Researcher: The target is a polymer-forming cytoskeletal protein from Flavobacteriaceae.

Target sequence: MKRDKKLDSSSIQNIISPSTRVKGDFSSNGDIRVDGYLEGTVKTSGKVVVGKDGQIVGKLECTSAYFEGAFQGEMKIENTLTLKASAKIEGDVVTEKLMVEPGAIFNVSCVMKSTVKDLKGDAKTQKTA

Starting minibinder: SEQERLLRRYGELRFKYSLRMNPRTGEPEASMLDFTARDAESAAEEEEARRRLFQAELDMFRRAQ

Backbone model:
Amino acid sequence: MKRDKKLDSSSIQNIISPSTRVKGDFSSNGDIRVDGYLEGTVKTSGKVVVGKDGQIVGKLECTSAYFEGAFQGEMKIENTLTLKASAKIEGDVVTEKLMVEPGAIFNVSCVMKSTVKDLKGDAKTQKTA
Amino acid sequence: SEQERLLRRYGELRFKYSLRMNPRTGEPEASMLDFTARDAESAAEEEEARRRLFQAELDMFRRAQ
């Protein structure tokens, strides 16, 4: 018998409340919801959701991001960046897919590309098993 | 998706992208400037890629609820 933990990977494990300010590096494997202020580097293999009152300044790296709030800086999104109608985004974006809802305001330098390392290092450029 | 096809064809797409509300008409204005497609073989091909990407973004913009 094992005591049941609440949640593992299917729920938001990290929530920054509206009254909370964080400065520094924030790393996780879980989803992150930002309703407050976060300055620095945010990195997760999960998803990031920034609520209407949320703001991130600095660097963001994640698999998918959904913005209702604000961002300034550099973001690298492995899959999909979604900008909801209240989003305000400025800076540099690297993503594979960009989805924008009517009402979003943004001004970005965007690079669309795969986040897979495409390095021709060379001993072997293509190796299939 | 159209974005995936363009990315697959050209490897990397770079552009400046903005969306603002036009204060005179009240309508949104989007612009996509300084567009480059890494593997495009001509300026005409690059411009076509830009138009396709911009249209795909407009289509998603209109579908967003």
């Amino acid at each position: 018998m094992k005591r049941d933990k609440k949640l593992d990977s299917s729920s938001i494990q990290n929530i920054i409340s509206p009254s909370t300010r964080v400065k520094g590096d924030f790393s996780s494997n879980g989803d992150i919801r930002v309703d407050g202020y976060l300055e620095g580097t945010v990195k997760t293999s999960g998803k990031v959701v920034v609520g209407k009152d949320g703001q991130i300044v600095g660097k963001l790296e994640c698999t998918s991001a959904y913005f209702e709030g604000a961002f300034q800086g550099e973001m690298k999104i492995e899959n999909t960046l979604t900008l909801k109608a209240s989003a305000k985004i400025e800076g540099d974006v690297v993503t594979e897919k960009l989805m924008v809802e009517p009402g979003a305001i943004f001004n970005v330098s965007c690079v669309m590309k795969s986040t897979v390392k495409d390095l021709k290092g060379d001993a072997k450029t293509q190796k299939t098993a | 998706s159209e974005q995936e096809r363009l990315l697959r064809r050209y490897g990397e797409l770079r552009f400046k992208y903005s969306l603002r509300m036009n204060p005179r008409t009240g309508e949104p204005e989007a612009s996509m400037l300084d567009f480059t497609a890494r593997d495009a073989e001509s300026a005409a091909e690059e411009e076509e890629a830009r138009r396709r990407l911009f249209q795909a973004e407009l289509d998603m913009f209109r579908r967003a609820q």

Every structure and effect described here comes from computational prediction of the interface rather than measurement.

Does changing the binder's tyrosine 17 to leucine sacrifice binding strength?

Modeller: Yes, predicted strength falls. Tyr17, in the binder's first strand, pairs its backbone with target Val108 and rests against target Leu98 and Phe106. Leucine keeps the pairing and Phe106 but misses Leu98, while binder Leu19 shifts from target Phe106 to Val100. The shorter side chain probably covers this hydrophobic patch less well. The starting design remains the reference.

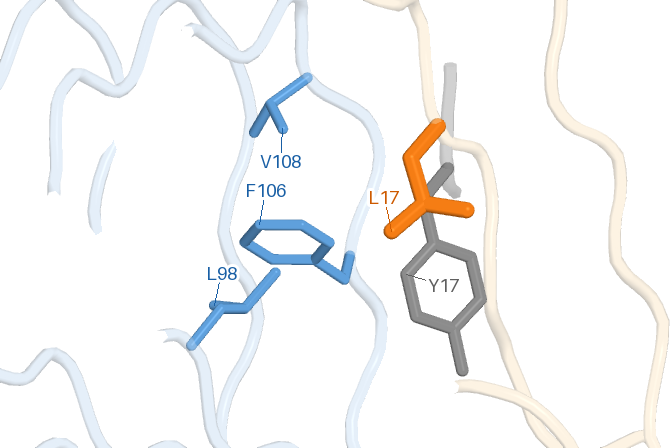
Tyrosine 17 to leucine, with the old side chain gray, the new one orange, and target Leu98, Phe106 and Val108 blue. These views use one predicted model apiece and draw its polar contacts as dashes; only those that persist from model to model count as bonds in the text.

Researcher: Does glutamine 3 to glutamate strengthen binding?

Modeller: No, predicted binding gets far weaker. Gln3, in the binder's first helix, touches target Met112 and hydrogen-bonds to the backbone of target Leu98. The variant has no reliable placement on the target. Glutamate's side chain cannot donate a hydrogen bond, which may matter in this design.

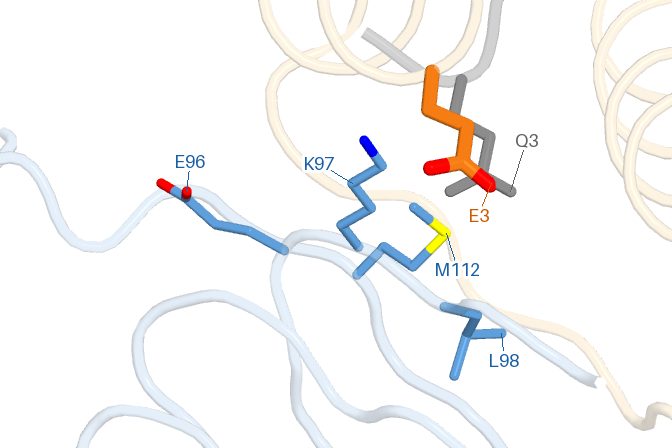
Glutamine 3 to glutamate, with target Glu96, Lys97, Leu98 and Met112.

Researcher: Does leucine 13 to serine make the binder stick better?

Modeller: No, it is predicted to bind much worse. Binder Leu13 makes a backbone hydrogen bond from the first strand to target Met112. Serine could in principle do the same, yet no dependable complex emerges. Perhaps the leucine side chain helps hold the strand in position.

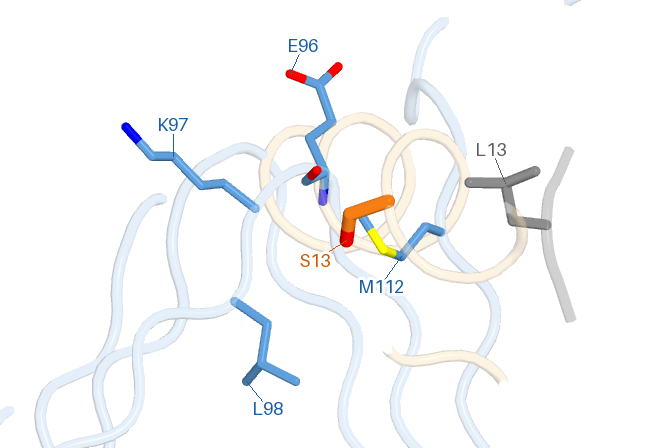
Leucine 13 to serine, overlaid on the reference pose, with target Glu96, Lys97, Leu98 and Met112.

Researcher: Good or bad for binding: glutamine 3 to asparagine with glutamate 12 to tyrosine?

Modeller: Very bad, by prediction. In the reference, Glu12 on the binder's first strand lies against target Val111 and Lys113. Tyrosine removes a negative charge near that lysine, and asparagine may be too short to reach the target's Leu98 backbone. The variant's position is uncertain, and neither change can be blamed alone.

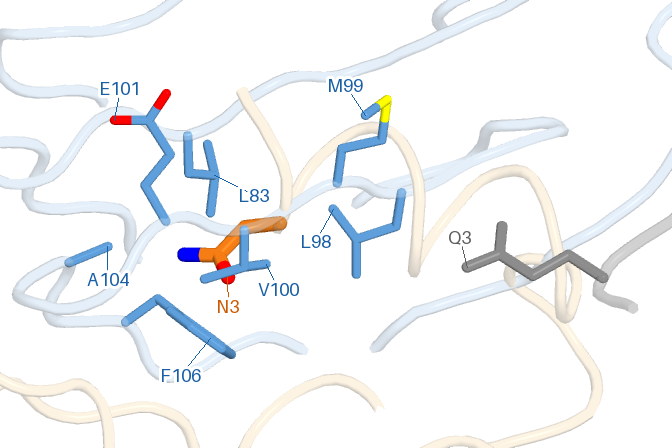
Glutamine 3 to asparagine, overlaid on the reference pose, with target residues including Leu98, Met99 and Val100.

Researcher: Does tyrosine 17 to leucine together with serine 31 to glutamate weaken binding?

Modeller: Yes, the predicted loss is large, and the binder has no well-defined place on the target. Ser31, in its second strand, makes no consistent target contact in the reference. Leu17 alone is less damaging, so glutamate may add an indirect penalty through the binder's fold.

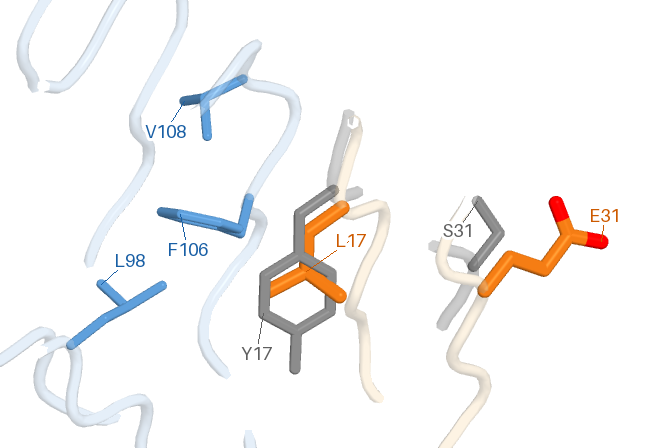
Tyrosine 17 to leucine and serine 31 to glutamate, with target Leu98, Phe106 and Val108.

Researcher: Is the serine 18 to methionine variant predicted to be the better binder?

Modeller: No, it is predicted to be far worse. Binder Ser18 sits in the first strand against target Asn107, and with methionine the bound arrangement becomes uncertain. A small polar side chain plausibly suits that polar neighbour better than a long hydrophobic one.

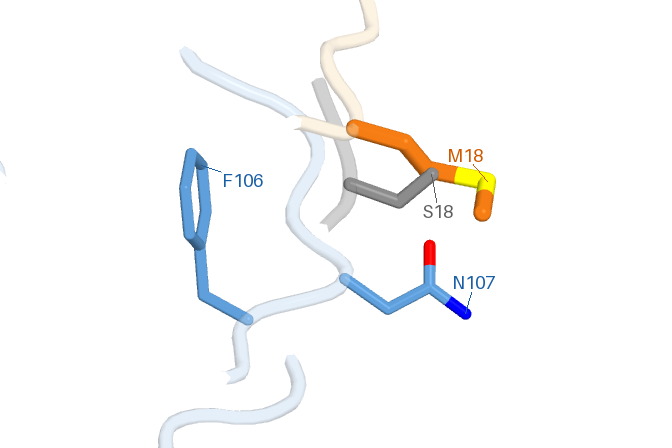
Serine 18 to methionine, with target Phe106 and Asn107.

Researcher: Does combining glutamine 3 to glutamate with phenylalanine 61 to tyrosine sacrifice binding strength?

Modeller: No, predicted strength improves. Binder Glu3 still touches target Met112 but lacks the hydrogen bond to Leu98. In the binder's second helix, Tyr61 keeps phenylalanine's contacts with target Glu101 and Pro102 and adds Val100. Since Glu3 alone fares badly, tyrosine appears responsible for the gain, perhaps by extending the ring's reach where the target strand turns into a loop. Both changes enter the reference.

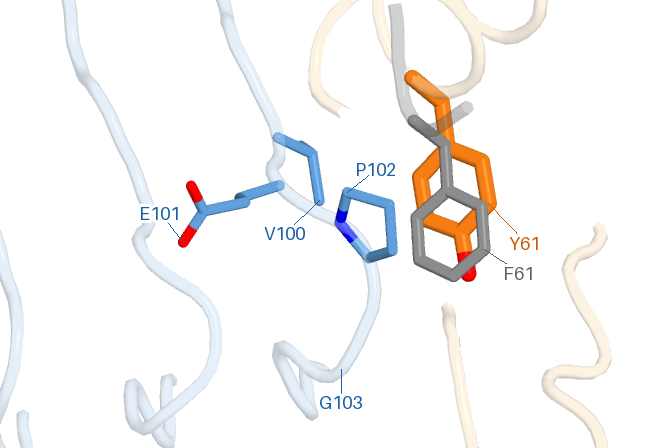
Phenylalanine 61 to tyrosine, with target Val100, Glu101, Pro102 and Gly103.

Researcher: Does glutamate 57 to leucine strengthen binding?

Modeller: Yes, modelled binding is stronger, and Leu57 joins the reference. Glu57, in the binder's second helix, only grazes target Leu98 and Met112, and leucine has no persistent target contact. The benefit may come from removing a charge beside hydrophobic residues.

The interface also adjusts. Binder Lys16 meets target Ser109, binder Met21 meets target Pro102, and binder Ser18 now hydrogen-bonds to target Asn107. Meanwhile, binder Glu3 and Tyr17 lose their respective contacts with target Met112 and Leu98.

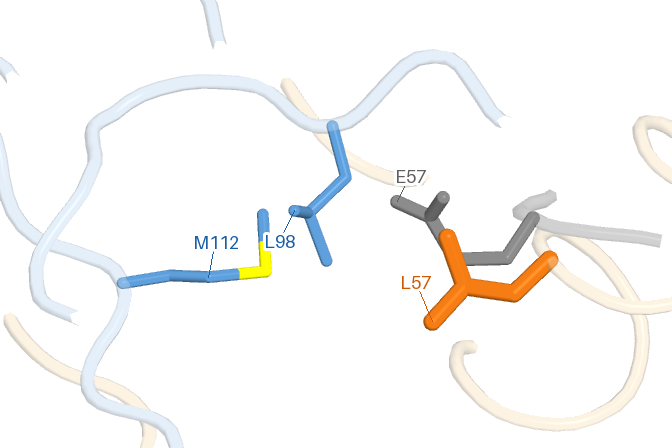
Glutamate 57 to leucine, with target Leu98 and Met112.

Researcher: Would leucine 7 to tyrosine help the binder hold the target better?

Modeller: No, binding is expected to be much worse. Leu7, in the binder's first helix, nestles against target Glu96, Met112 and Lys113. The tyrosine variant cannot be placed with any certainty, possibly because the ring is too bulky for that space.

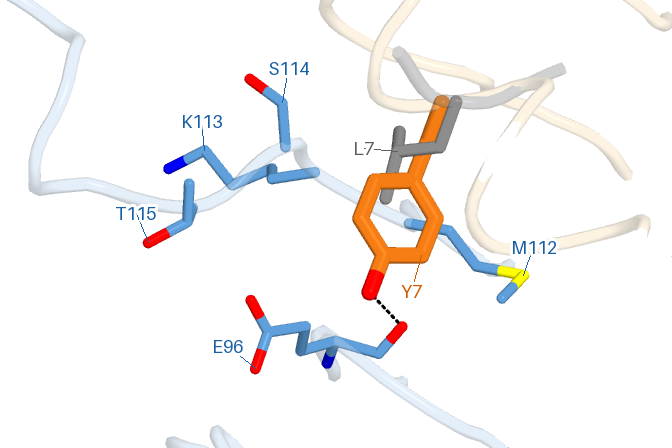
Leucine 7 to tyrosine, with target residues including Glu96, Met112 and Lys113.

Researcher: Is leucine 13 to phenylalanine, paired with glutamate 41 to leucine, good or bad for binding?

Modeller: Bad, with a large predicted loss and no trustworthy bound structure. In the reference, binder Leu13 pairs with target Met112, while Glu41 sits in a binder loop without lasting target contact. The ring might disturb the strand, or losing the charge might unsettle the loop, but this variant cannot separate the two.

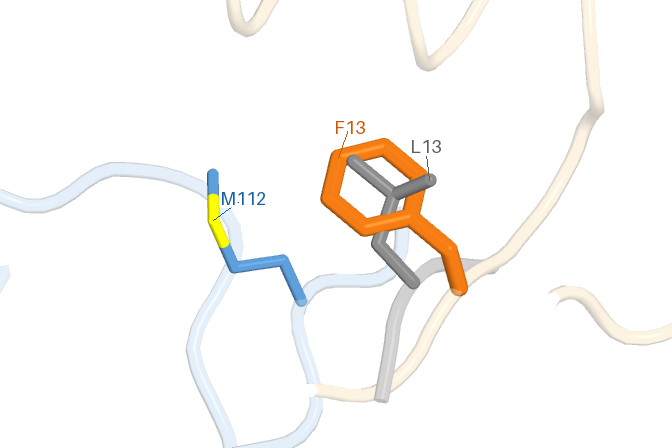
Leucine 13 to phenylalanine, overlaid on the reference pose, with target Met112.

Researcher: Does leucine 13 to tryptophan, on its own, weaken binding?

Modeller: Yes, predicted binding drops sharply. The complex becomes too uncertain to show whether the backbone bond to target Met112 survives. With both small serine and large tryptophan faring poorly, binder position 13 seems to prefer a medium-sized aliphatic side chain, though its backbone contact does not explain why.

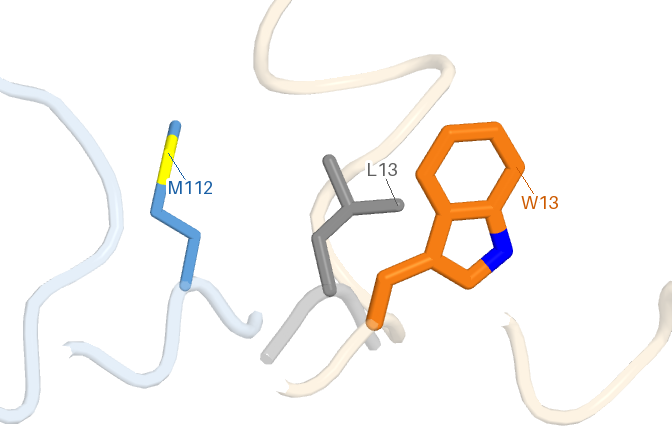
Leucine 13 to tryptophan, overlaid on the reference pose, with target Met112.

Researcher: Is the lysine 16 to histidine variant predicted to bind better than the reference?

Modeller: No, it is predicted to bind far worse. Lys16, in the binder's first strand, lies against target Ser109. Histidine hydrogen-bonds to target Asn107, Ser109 and the Val108 backbone. Binder Leu19 also regains packing against target Phe106, while binder Met21 loses target Pro102. These contacts do not readily explain so large a drop, and they show that added hydrogen bonds need not improve a design.

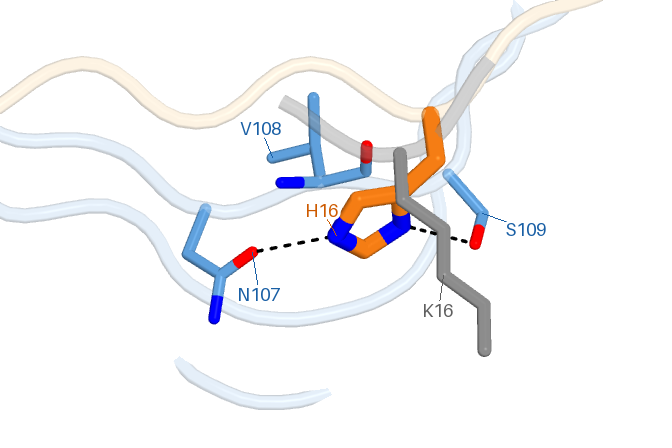
Lysine 16 to histidine, with target Asn107, Val108 and Ser109.

Researcher: Does methionine 60 to phenylalanine with alanine 64 to glycine cost binding strength?

Modeller: Yes, the computed cost is large. In the binder's second helix, Phe60 keeps methionine's contact with target Met99 and adds Val100. Just beyond that helix, binder Ala64 touches target Glu101 and Pro102, whereas glycine only brushes Pro102. The rigid ring may fit poorly, or glycine may loosen the helix end; their effects are not separated here.

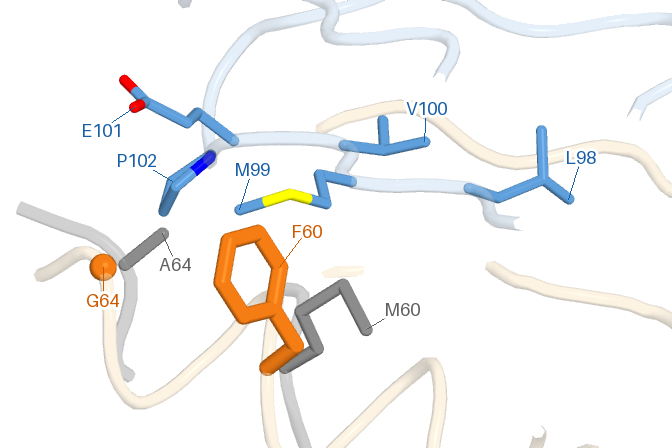
Methionine 60 to phenylalanine and alanine 64 to glycine, with target Leu98 through Pro102.

Researcher: Does alanine 64 to phenylalanine weaken binding?

Modeller: Yes, it is predicted to weaken it greatly. Despite its size, phenylalanine loses alanine's contact with target Glu101 and hardly reaches Pro102. A methyl group seems to fit against this turn in a way that a large ring cannot.

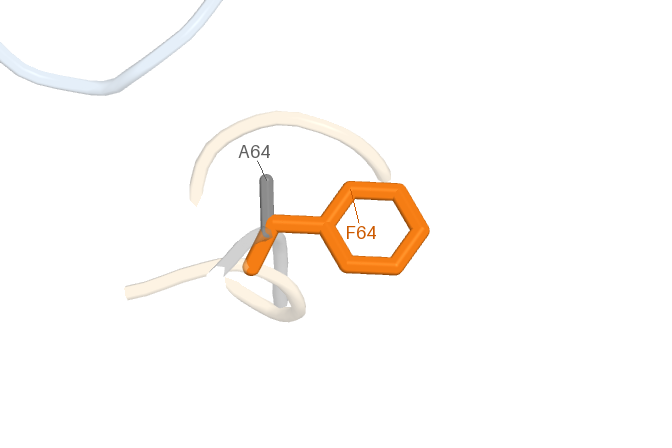
Alanine 64 to phenylalanine, with the reference binder overlaid on the new pose and no target residue near enough to draw.

Researcher: Does arginine 14 to phenylalanine make binding stronger?

Modeller: No, expected binding is far weaker. Arg14, in the binder's first strand, leans on target Val111. Phenylalanine might look like a suitable partner for valine, but the variant has no convincing docked arrangement. Arginine may work because its flexible stem covers the valine while its charged tip stays in water.

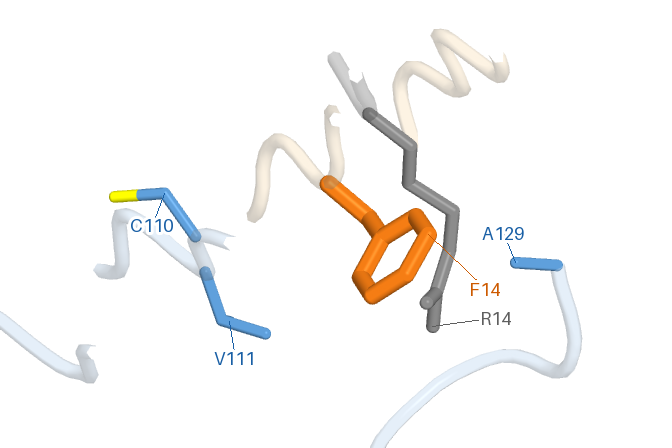
Arginine 14 to phenylalanine, with target Cys110, Val111 and Ala129.

Researcher: Does methionine 21 to alanine give the binder a better grip?

Modeller: No, predicted binding is much worse. Met21, in the binder's first strand, reaches target Pro102, while alanine merely skims target Gly103 and Ala104. Binder Gln65 picks up a contact with that proline, but binder Tyr61 loses a hydrogen bond it makes to the target's Ala104 backbone in the reference. The long methionine probably helps organize the packing around this loop.

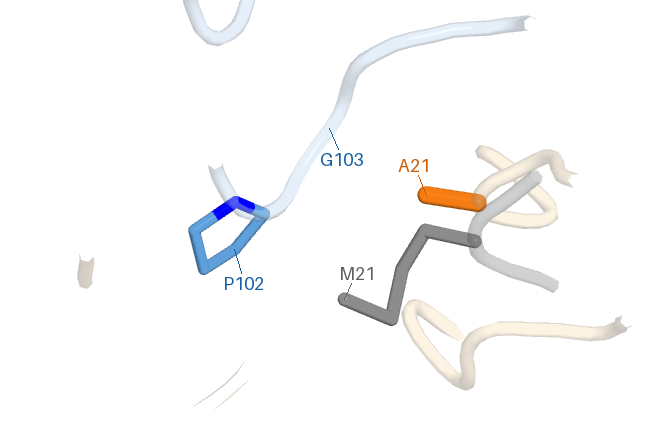
Methionine 21 to alanine, with target Pro102 and Gly103.

Researcher: Good or bad for binding: tyrosine 17 to leucine in the current reference?

Modeller: Good, according to the prediction, so the change is kept. Both residues touch target Phe106 and pair with the target's Val108 backbone, so the contacts do not explain the gain. However, this reference carries Glu3, Leu57 and Tyr61, and its Tyr17 already lacks the contact with target Leu98. Leucine may therefore escape the penalty it pays in the starting design.

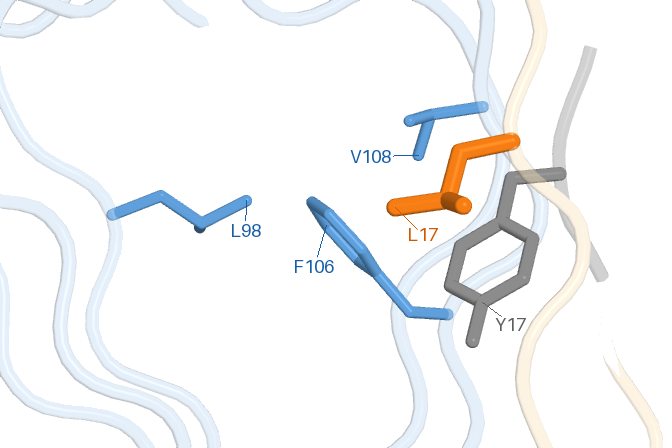
Tyrosine 17 to leucine, with target Leu98, Phe106 and Val108.

Researcher: Which design is best overall?

Modeller: The one combining glutamine 3 to glutamate, tyrosine 17 to leucine, glutamate 57 to leucine and phenylalanine 61 to tyrosine. It is predicted to bind far better than the start, with a confidently modelled interface.

Final sequence: SEEERLLRRYGELRFKLSLRMNPRTGEPEASMLDFTARDAESAAEEEEARRRLFQALLDMYRRAQ

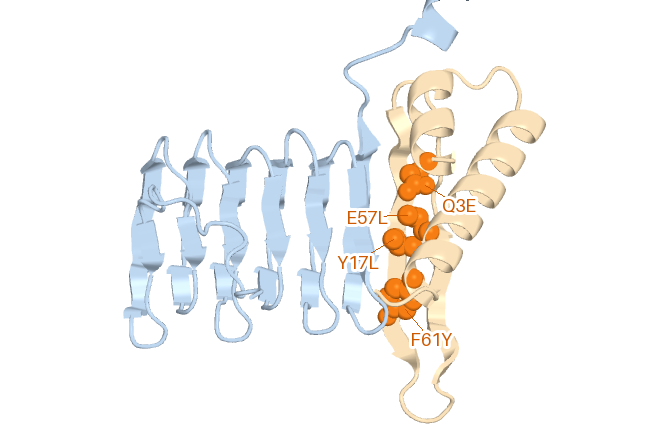
The whole final complex, with the target pale blue, the binder pale orange, and side chains that differ from the start as orange spheres.

Researcher: What does this target want from a binder?

Modeller: The predictions favor a binder strand paired along the target's own, with binder Gly11, Leu13, Phe15, Leu17 and Leu19 bonding backbone to backbone with target Ser114, Met112, Cys110, Val108 and Phe106, respectively. Between them, they favor keeping polar Arg14, Lys16 and Ser18 on the binder.

Hydrophobic side chains complete that surface: binder Leu7, Phe15 and Leu53 surround target Met112, and binder Met60 covers target Met99. Leucine is preferred over glutamate at binder position 57, while at 17 it beats tyrosine only in the design carrying the other retained changes.

Around target Pro102, the predictions favor the binder's long Met21, small Ala64 and aromatic Tyr61, which also hydrogen-bonds to the target's Gly103 and Ala104 backbone. They disfavor bulky rings at binder positions 7, 13, 14 and 64, histidine at 16, methionine at 18, and shrinking the side chains at 13 or 21.